Exploring mutations in an antibody Fv against a MIP18 family-like protein

The surface this antibody covers runs from a helical patch, with an exposed tryptophan and a lysine, across neighboring loops to strands rich in polar and charged side chains. It belongs to a MIP18 family-like domain-containing protein from the Patescibacteria group. All structures here are computed, and effects on binding are judged by a model's score for the interface rather than measured.

Target: MMTKQQVWDKLRKVIDPELKINIVDLGLVYKVTVGKKIHILMTLTSPGCPLAGMFEALVKHALKQLPRIDVDRDVQIELTFDPPWTSDMMSEAAKAELGF

Starting Fv: VH: EVQLQQSGPELVQPGASVKISCKTSGYDFTYDSMHWVKQSHGKSLEWIGGILIIYDRISYKQSFKDKATLTVDKSSSTAYMELNSLTSEDSAVYYCATDFSDYWGQGTLVTVSA VL: DILLTQSPAILSVSPGERVSFSCRASQSVSNILHWFQQRINGSPRLLIEYASESASGIPSRFSGSGSGTDFTLTINSVESEDIADYYCQQDLFTPYTFGSGTKLEIK

In silico complex, binder last:
């Protein structure tokens, strides 16, 4: 049985290609639900980012490593900008790496 | 066997404060969020705010920002909500809930005496 | 704030009847809308999440449909234990909001 922790651990492997920091440490993941499907509510560092589809593909690729999963059937990813992301949402490690 | 056990009912005077606890067991407290919901007698449910525990990120409905303070104690897997400057408008049942989808506490009745 | 309008306020039906609950959002919430049951003196209980996904342990007579702004909860064959208040809820946009509820009465 899949746990929220297993999903969060896989999400830590998803690297923002511009910032080179994983999306969990960037504070981009707002909600993870594990039920009949895995639902992920996440944001981007900029609302105008044209890379939204890239993040969906990267997240699904990371989640393919979970046992007995069909990411196209079993995973839904939703983007939100409410609340807007701010740099305060990053982990202390990510802030240090980026010079904040 | 997930449980969210809330502290017992409170009868308080106007102007006082109350701190409600929500002790959890049977699931991964850190990998979930905790939300608090107000239900006045005979009325619908109103979201107060929540904590995304993995980030220690707290969100409040604007009308509750000066009324409620949400905290967690990760070592005891317990969430807290403190309500301050109580008035009769604060008399309600208050619930804790995980992500609104999985589990709810039994509710805590707060009655503010006239 | 997203307003969730539930109609009707009260449904009164006989056991075994099919009943539908309506929830309309003031703007699109995608499929991020959930349905709860609350029996008298009880806590809310999740029935349907993400518009149509049954929660664990929920009887198959409960189903949900819709997306965007118009959502429906259906009980195919109402049982006496289904006497309760029913609420829709969205958590895509802050503040998260609940509908005003529909009371189900059994004749």
């Amino acid at each position: 049985m899949m746990t929220k922790q297993q999903v969060w651990d896989k999400l830590r492997k998803v690297i923002d290609p511009e910032l080179k920091i994983n999306i969990v440490d960037l504070g981009l993941v707002y909600k993870v639900t594990v039920g009949k499907k895995i639902h992920i509510l996440m944001t981007l560092t900029s609302p105008g980012c044209p890379l939204a589809g890239m993040f969906e593909a990267l997240v699904k690729h990371a989640l393919k490593q979970l046992p007995r999963i069909d990411v196209d059937r079993d995973v839904q990813i939703e983007l939100t900008f409410d609340p807007p992301w701010t740099s305060d949402m990053m982990s202390e490690a990510a802030k240090a790496e980026l010079g904040f | 066997e997930v449980q969210l056990q809330q502290s017992g009912p409170e009868l308080v005077q106007p102007g006082a404060s109350v701190k409600i606890s929500c002790k959890t067991s049977g699931y991964d407290f850190t990998y979930d969020s905790m939300h608090w919901v107000k239900q006045s007698h005979g009325k619908s449910l109103e979201w107060i705010g929540g904590i995304l525990i993995i980030y220690d990120r707290i969100s409040y409905k604007q009308s509750f920002k000066d009324k409620a303070t949400l905290t967690v104690d990760k070592s005891s897997s317990t969430a807290y909500m403190e309500l301050n400057s109580l008035t009769s408008e604060d008399s309600a049942v208050y619930y804790c809930a995980t992500d609104f989808s999985d589990y709810w506490g039994q509710g805590t009745l707060v009655t503010v005496s006239a | 704030d997203i307003l969730l309008t539930q109609s009707p306020a009260i449904l009164s039906v006989s056991p075994g009847e099919r009943v539908s609950f309506s929830c309309r959002a003031s703007q699109s919430v995608s499929n991020i809308l959930h349905w709860f049951q609350q029996r008298i003196n009880g806590s809310p209980r999740l029935l349907i999440e993400y518009a149509s996904e049954s929660a664990s342990g929920i009887p198959s007579r409960f189903s949900g449909s819709g997306s965007g702004t118009d959502f429906t909860l259906t009980i195919n064959s109402v049982e006496s234990e289904d006497i309760a208040d029913y609420y829709c809820q969205q958590d895509l946009f802050t503040p998260y909001t609940f509908g005003s509820g529909t009371k189900l009465e059994i004749k």

The prefixes H: and L: mark the antibody's heavy and light chains, each numbered sequentially, and unprefixed residues belong to the target. Each variant is built on and compared with the baseline, the best design so far.

1. L:E49Y changes a framework glutamate that grazes Thr33, Gly35 and Lys36, while L:Y50A removes a CDR-L2 ring that hydrogen-bonds to Thr33 and rests against it and His39. The pair is predicted to be strongly deleterious. No reliable pose emerges. Alanine can supply neither the hydrogen bond nor the broad packing surface, though the other mutation may share the blame.

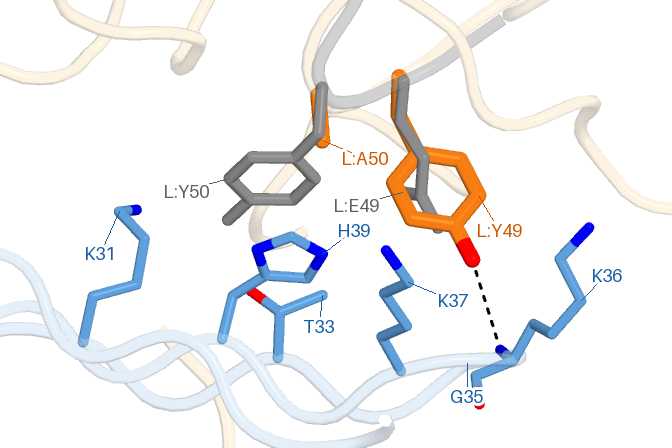
L:E49Y and L:Y50A near Thr33, Lys36 and His39, with old side chains in gray, new ones in orange and target residues in blue. In every panel, a dashed line is a polar contact in that particular model; the text follows the consensus of the predictions, so the two can differ.

2. H:Y55R replaces a CDR-H2 tyrosine that lies against Trp8, Val24 and Gly27 and hydrogen-bonds to the Val24 backbone. L:Y50N accompanies it, at the Thr33 and His39 contact. The predicted effect is neutral, and the baseline stays. The antibody docks differently, with H:Arg55 forming salt bridges to Asp70 and Asp74 near the like-charged Arg73, and L:Asn50 just brushing His61. The tie therefore says little about what the original site tolerates.

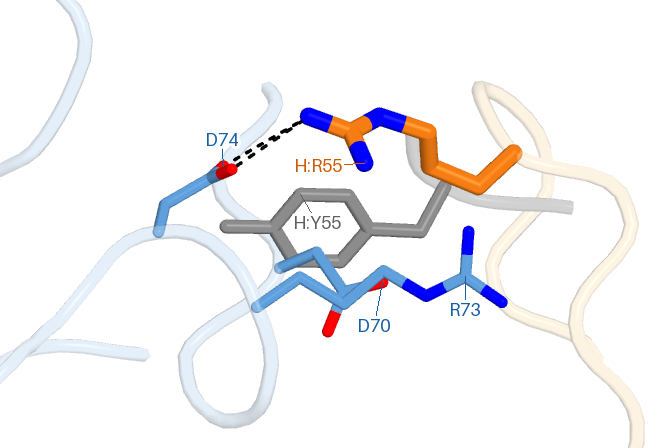
H:Y55R with Asp70, Arg73 and Asp74, the baseline antibody overlaid on the variant's pose.

3. L:Y50E puts an acid against Thr33 and His39, and L:E53Q neutralizes a glutamate that packs against Lys37 and His39 and hydrogen-bonds to the latter. This variant is far inferior by the score. The model cannot place it with confidence, perhaps because both His39 partners change at once.

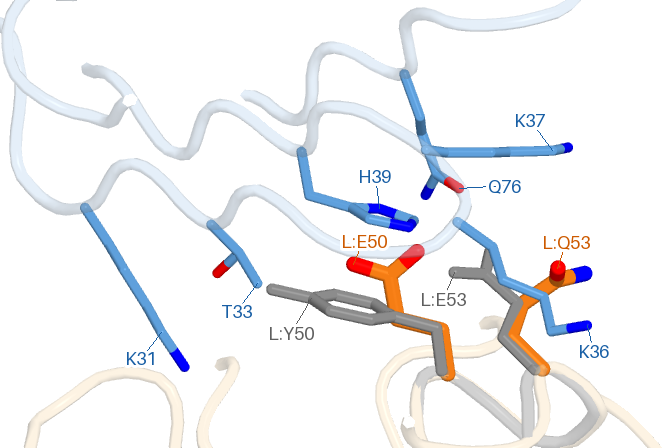
L:Y50E and L:E53Q near Thr33, Lys37 and His39, the variant overlaid on the baseline's pose.

4. H:R57V shortens an arginine that hydrogen-bonds to the Gly27 backbone and touches Met89, while L:E53S shortens the partner of Lys37 and His39. Together they are predicted to be deleterious. H:Val57 keeps only the Met89 contact, L:Ser53 has no lasting partner, and H:Tyr55 trades packing against Trp8 and Val24 for Val29. Both old hydrogen bonds probably depend on side-chain reach.

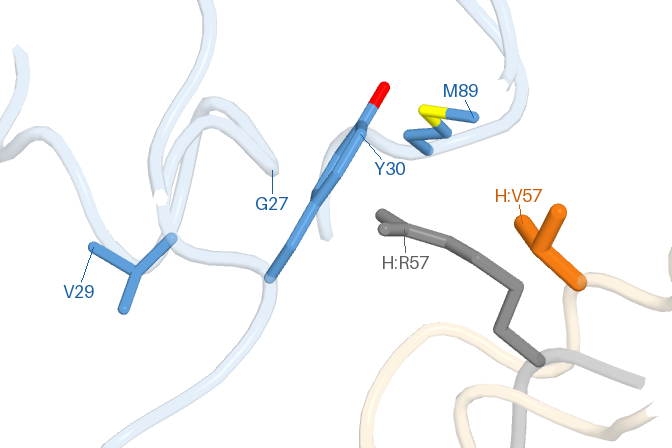
H:R57V beside Gly27 and Met89.

5. H:F100R changes a CDR-H3 residue with no stable target contact, and L:T94I replaces a CDR-L3 threonine hydrogen-bonded to Asp82. The variant is superior by the score, so both mutations enter the baseline. H:Arg100 also lacks a stable contact, while L:Ile94 bonds to Asp82 through its backbone. Elsewhere, H:Asp99 switches its salt bridge from Lys4 to Lys31, L:Tyr96 gains a hydrogen bond to Lys31, and L:Tyr50 loses its packing against Thr33. Better polar pairing around Lys31 may explain the gain, but neither mutation can be credited alone.

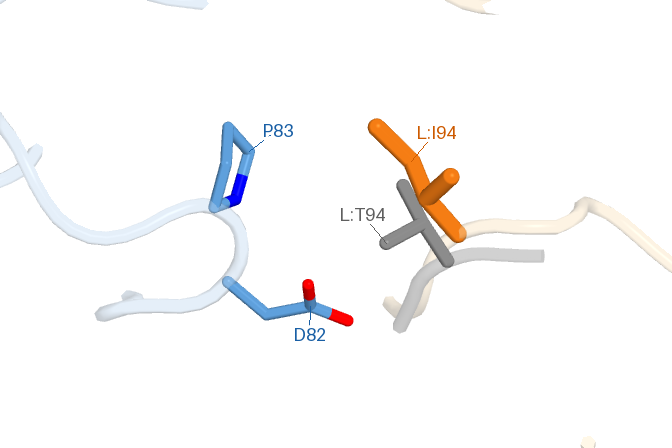
L:T94I next to Asp82 and Pro83.

6. H:Y31T removes a CDR-H1 ring lying across Lys4, Gln5 and Trp8, and L:Y50D removes the one that bonds to Thr33 and touches His39. The score rates the result inferior. The pose changes and neither new residue holds a contact, suggesting that these short polar side chains cannot replace the two rings.

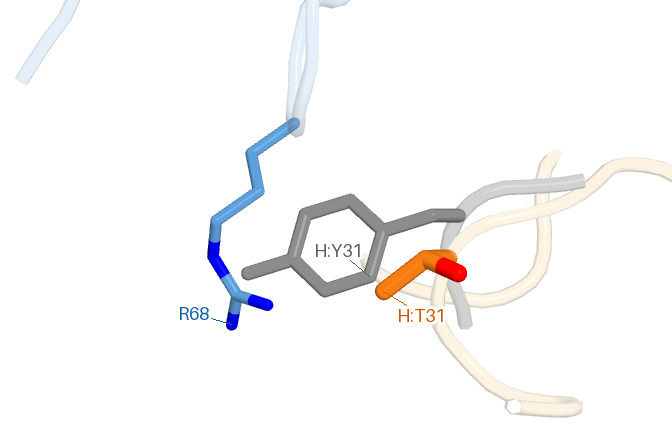
H:Y31T with Arg68, the baseline antibody overlaid on the variant's pose.

7. H:Y31V and L:Y50K replace the same tyrosines, over the Trp8 helix and at Thr33 and His39. The prediction is strongly deleterious. There is no dependable pose to inspect. Valine is hydrophobic but probably too small to span the helix, and lysine may be unwelcome on a face already rich in lysines.

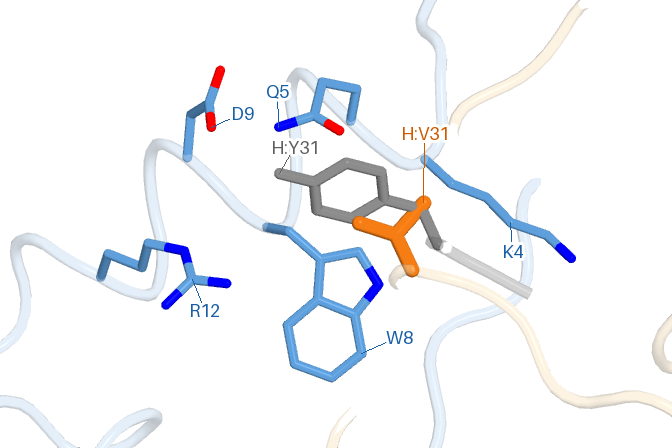
H:Y31V near Lys4, Gln5 and Trp8.

8. H:L52W enlarges a leucine resting on Tyr30, while H:R57N shortens the contact with Gly27 and Met89. By the score, this variant is much inferior. H:Trp52 hydrogen-bonds to the Tyr30 backbone, but H:Asn57 loses Gly27 and scarcely reaches Met89. H:Tyr55 moves its backbone bond from Val24 to Val29, and L:Tyr96 releases Lys31. The bulky indole may displace the loop, and the new bonds apparently do not compensate.

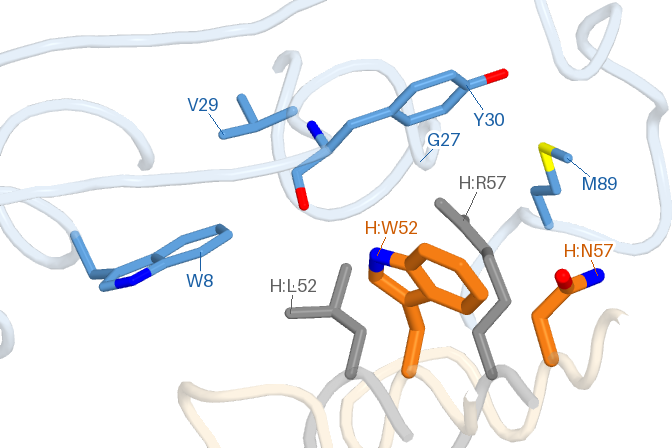
H:R57N and H:L52W among Gly27, Val29, Tyr30 and Met89.

9. H:Y31N alters the ring covering Lys4, Gln5 and Trp8, and H:I54M alters an isoleucine that also touches Trp8. A strongly deleterious effect is predicted. The model settles on no convincing pose, plausibly because a small amide and a flexible methionine cover the tryptophan less well.

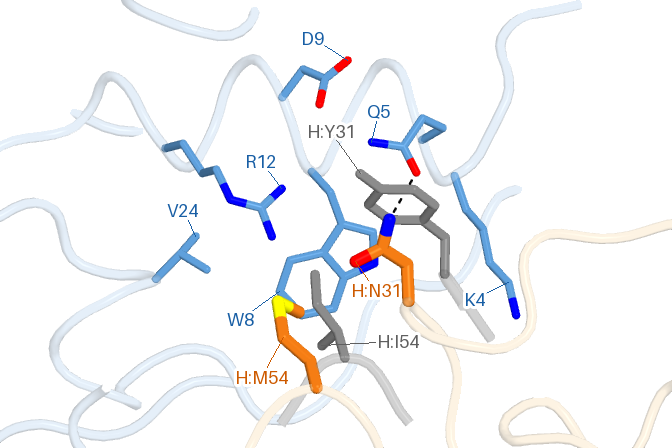
H:Y31N and H:I54M near Lys4, Gln5 and Trp8.

10. L:I32Y enlarges a CDR-L1 residue touching Glu78, and L:F93Y adds a hydroxyl to a ring touching Asp82. The combination is predicted to be beneficial and becomes the baseline. Both contacts persist, and L:Tyr32 also reaches Leu41. That added hydrophobic packing is a likely contributor, although the mutations are not tested separately.

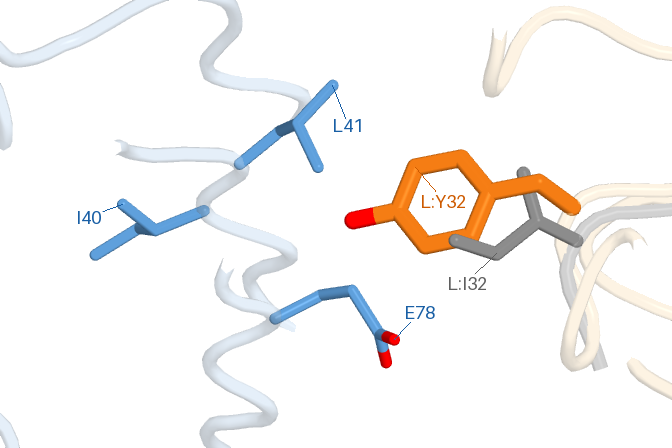
L:I32Y beside Leu41 and Glu78.

11. H:L52S shrinks the partner of Tyr30, while H:I54L reshapes a partner of Trp8. The variant is inferior by the score. H:Leu54 still meets Trp8, but H:Ser52 makes no steady contact. H:Tyr31 and H:Asp32 stop packing against Lys4, and H:Tyr55 loses packing against Val24 while bonding to the Val29 backbone. A gap beside Tyr30 may let the heavy-chain loops shift.

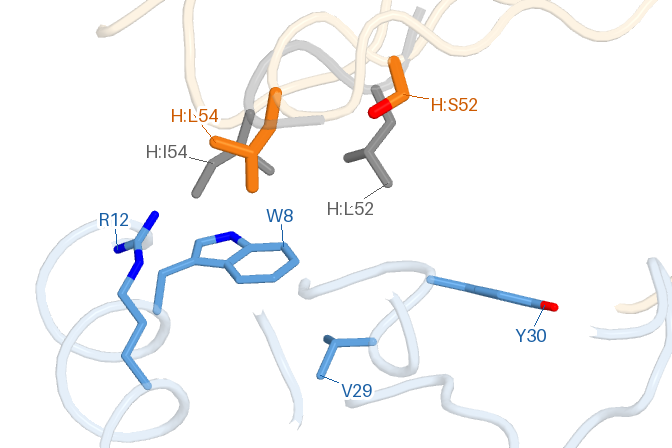
H:I54L and H:L52S near Trp8 and Tyr30.

12. H:Y55K replaces the ring against Trp8, Val24 and Gly27, and L:I94F enlarges a residue that now just grazes Pro83. These mutations are predicted to be highly deleterious. H:Lys55 keeps a hydrogen bond to the Val24 backbone but none of the packing. L:Phe94 settles against Pro83, while L:Glu53 loses packing against His39. A hydrogen bond alone seems a poor substitute for the tyrosine.

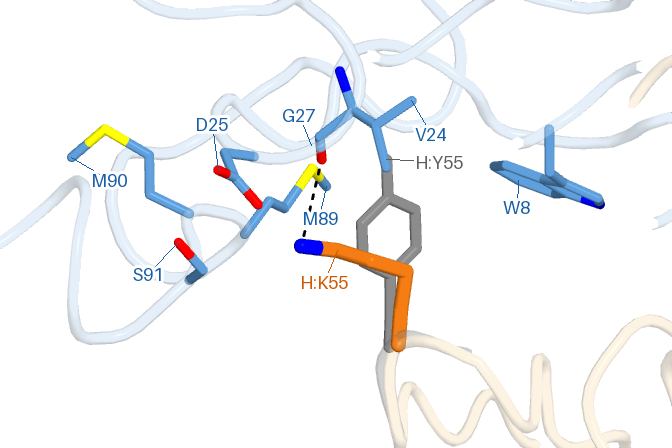
H:Y55K near Trp8, Val24 and Gly27.

13. H:L52I changes the branching of the side chain against Tyr30, and L:D91P removes a salt bridge to Lys31. The outcome is predicted to be neutral, leaving the baseline in place. H:Ile52 preserves the Tyr30 packing, whereas L:Pro91 hardly meets Lys31. The lysine's other partners, H:Asp99 and L:Tyr96, may cushion the loss, as may new contacts from H:Tyr55 to Val29 and H:Arg100 to Val34.

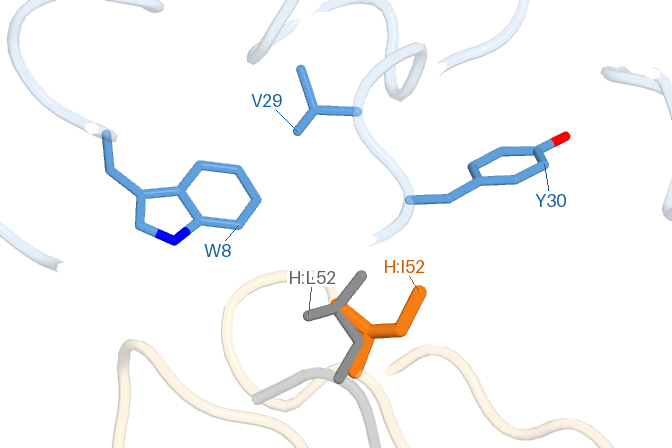
H:L52I beside Val29 and Tyr30.

14. H:D102E and L:A55V lengthen or enlarge two residues with no persistent target contact in the baseline. The score finds this variant superior, and both mutations are kept. Neither new side chain holds a contact either. H:Asp99 regains its Lys4 salt bridge and stops packing against Lys31, while H:Arg100 comes close to the like-charged Lys4. The contacts do not clearly explain the gain, which may reflect indirect repositioning of CDR-H3.

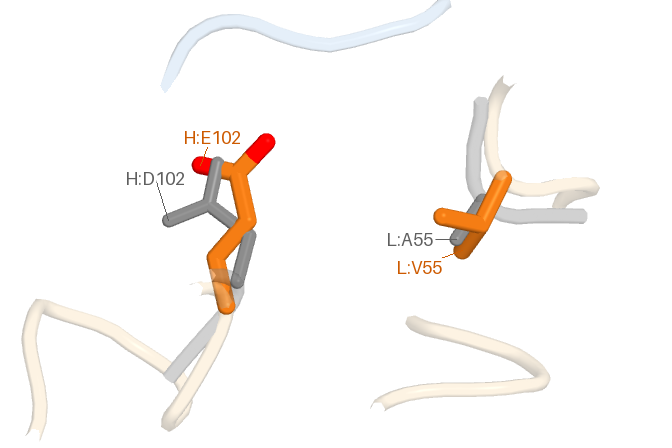
H:D102E and L:A55V, with no target residue near enough to be drawn.

15. H:Y55F removes the hydroxyl from the tyrosine bonded to the Val24 backbone, and L:E53M removes the charge beside Lys37 and His39. The pair is far inferior by the score. H:Phe55 still touches Trp8 and Val24 but loses the hydrogen bond, and L:Met53 lies against Lys36 and Lys37, away from His39. H:Leu52 and H:Ile54 lose their packing, and H:Arg57 its Gly27 bond. The missing polar groups probably help align the interface.

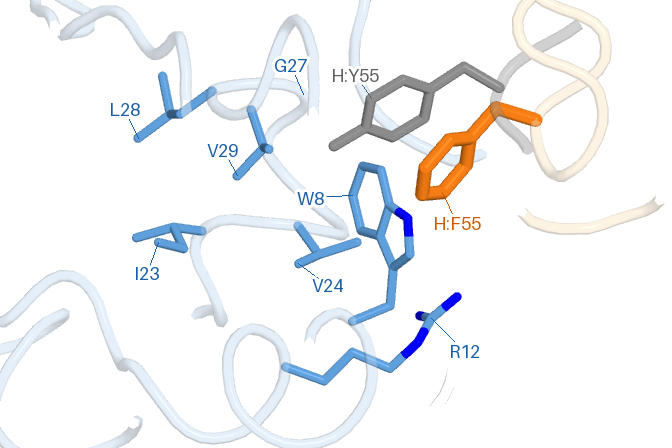
H:Y55F near Trp8, Val24 and Gly27.

The best design is variant 14, which carries H:F100R, H:D102E, L:I32Y, L:A55V, L:F93Y and L:T94I. It is far superior to the start by the score, and its interface is predicted with confidence.

Final Fv: VH: EVQLQQSGPELVQPGASVKISCKTSGYDFTYDSMHWVKQSHGKSLEWIGGILIIYDRISYKQSFKDKATLTVDKSSSTAYMELNSLTSEDSAVYYCATDRSEYWGQGTLVTVSA VL: DILLTQSPAILSVSPGERVSFSCRASQSVSNYLHWFQQRINGSPRLLIEYASESVSGIPSRFSGSGSGTDFTLTINSVESEDIADYYCQQDLYIPYTFGSGTKLEIK

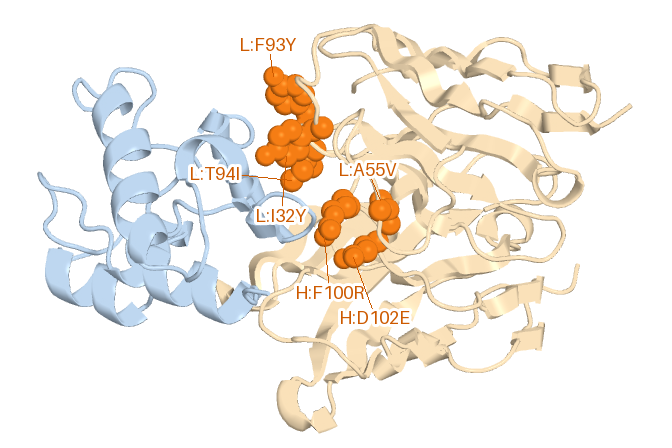
The final complex, with the target in pale blue, the antibody in pale orange and side chains that differ from the start as orange spheres.

What does this target want from a binder? Because the mutations come in pairs, preferences at single positions are inferences. On the heavy chain, the predictions favor covering Trp8 with H:Tyr31, H:Ile54 and H:Tyr55, the last offering both a ring and a hydrogen bond to the Val24 backbone. Tyr30 suits a medium aliphatic side chain at H:52, leucine or isoleucine, and the Gly27 backbone suits the long reach of H:Arg57.

Along the strands, the predictions favor L:Tyr50 and L:Glu53 at Thr33 and His39, and L:Tyr32 across Leu41 and Glu78, with L:Tyr93 against the nearby Asp82. The lysines take acidic or polar partners: H:Asp32 and H:Asp99 for Lys4, and L:Asp91 and L:Tyr96 for Lys31, although the L:Asp91 salt bridge appears dispensable in one variant.

The changes to avoid, by these predictions, are replacing the tyrosines at H:31, H:55 and L:50, making H:52 much larger or smaller, shortening H:Arg57, and removing the acid at L:53.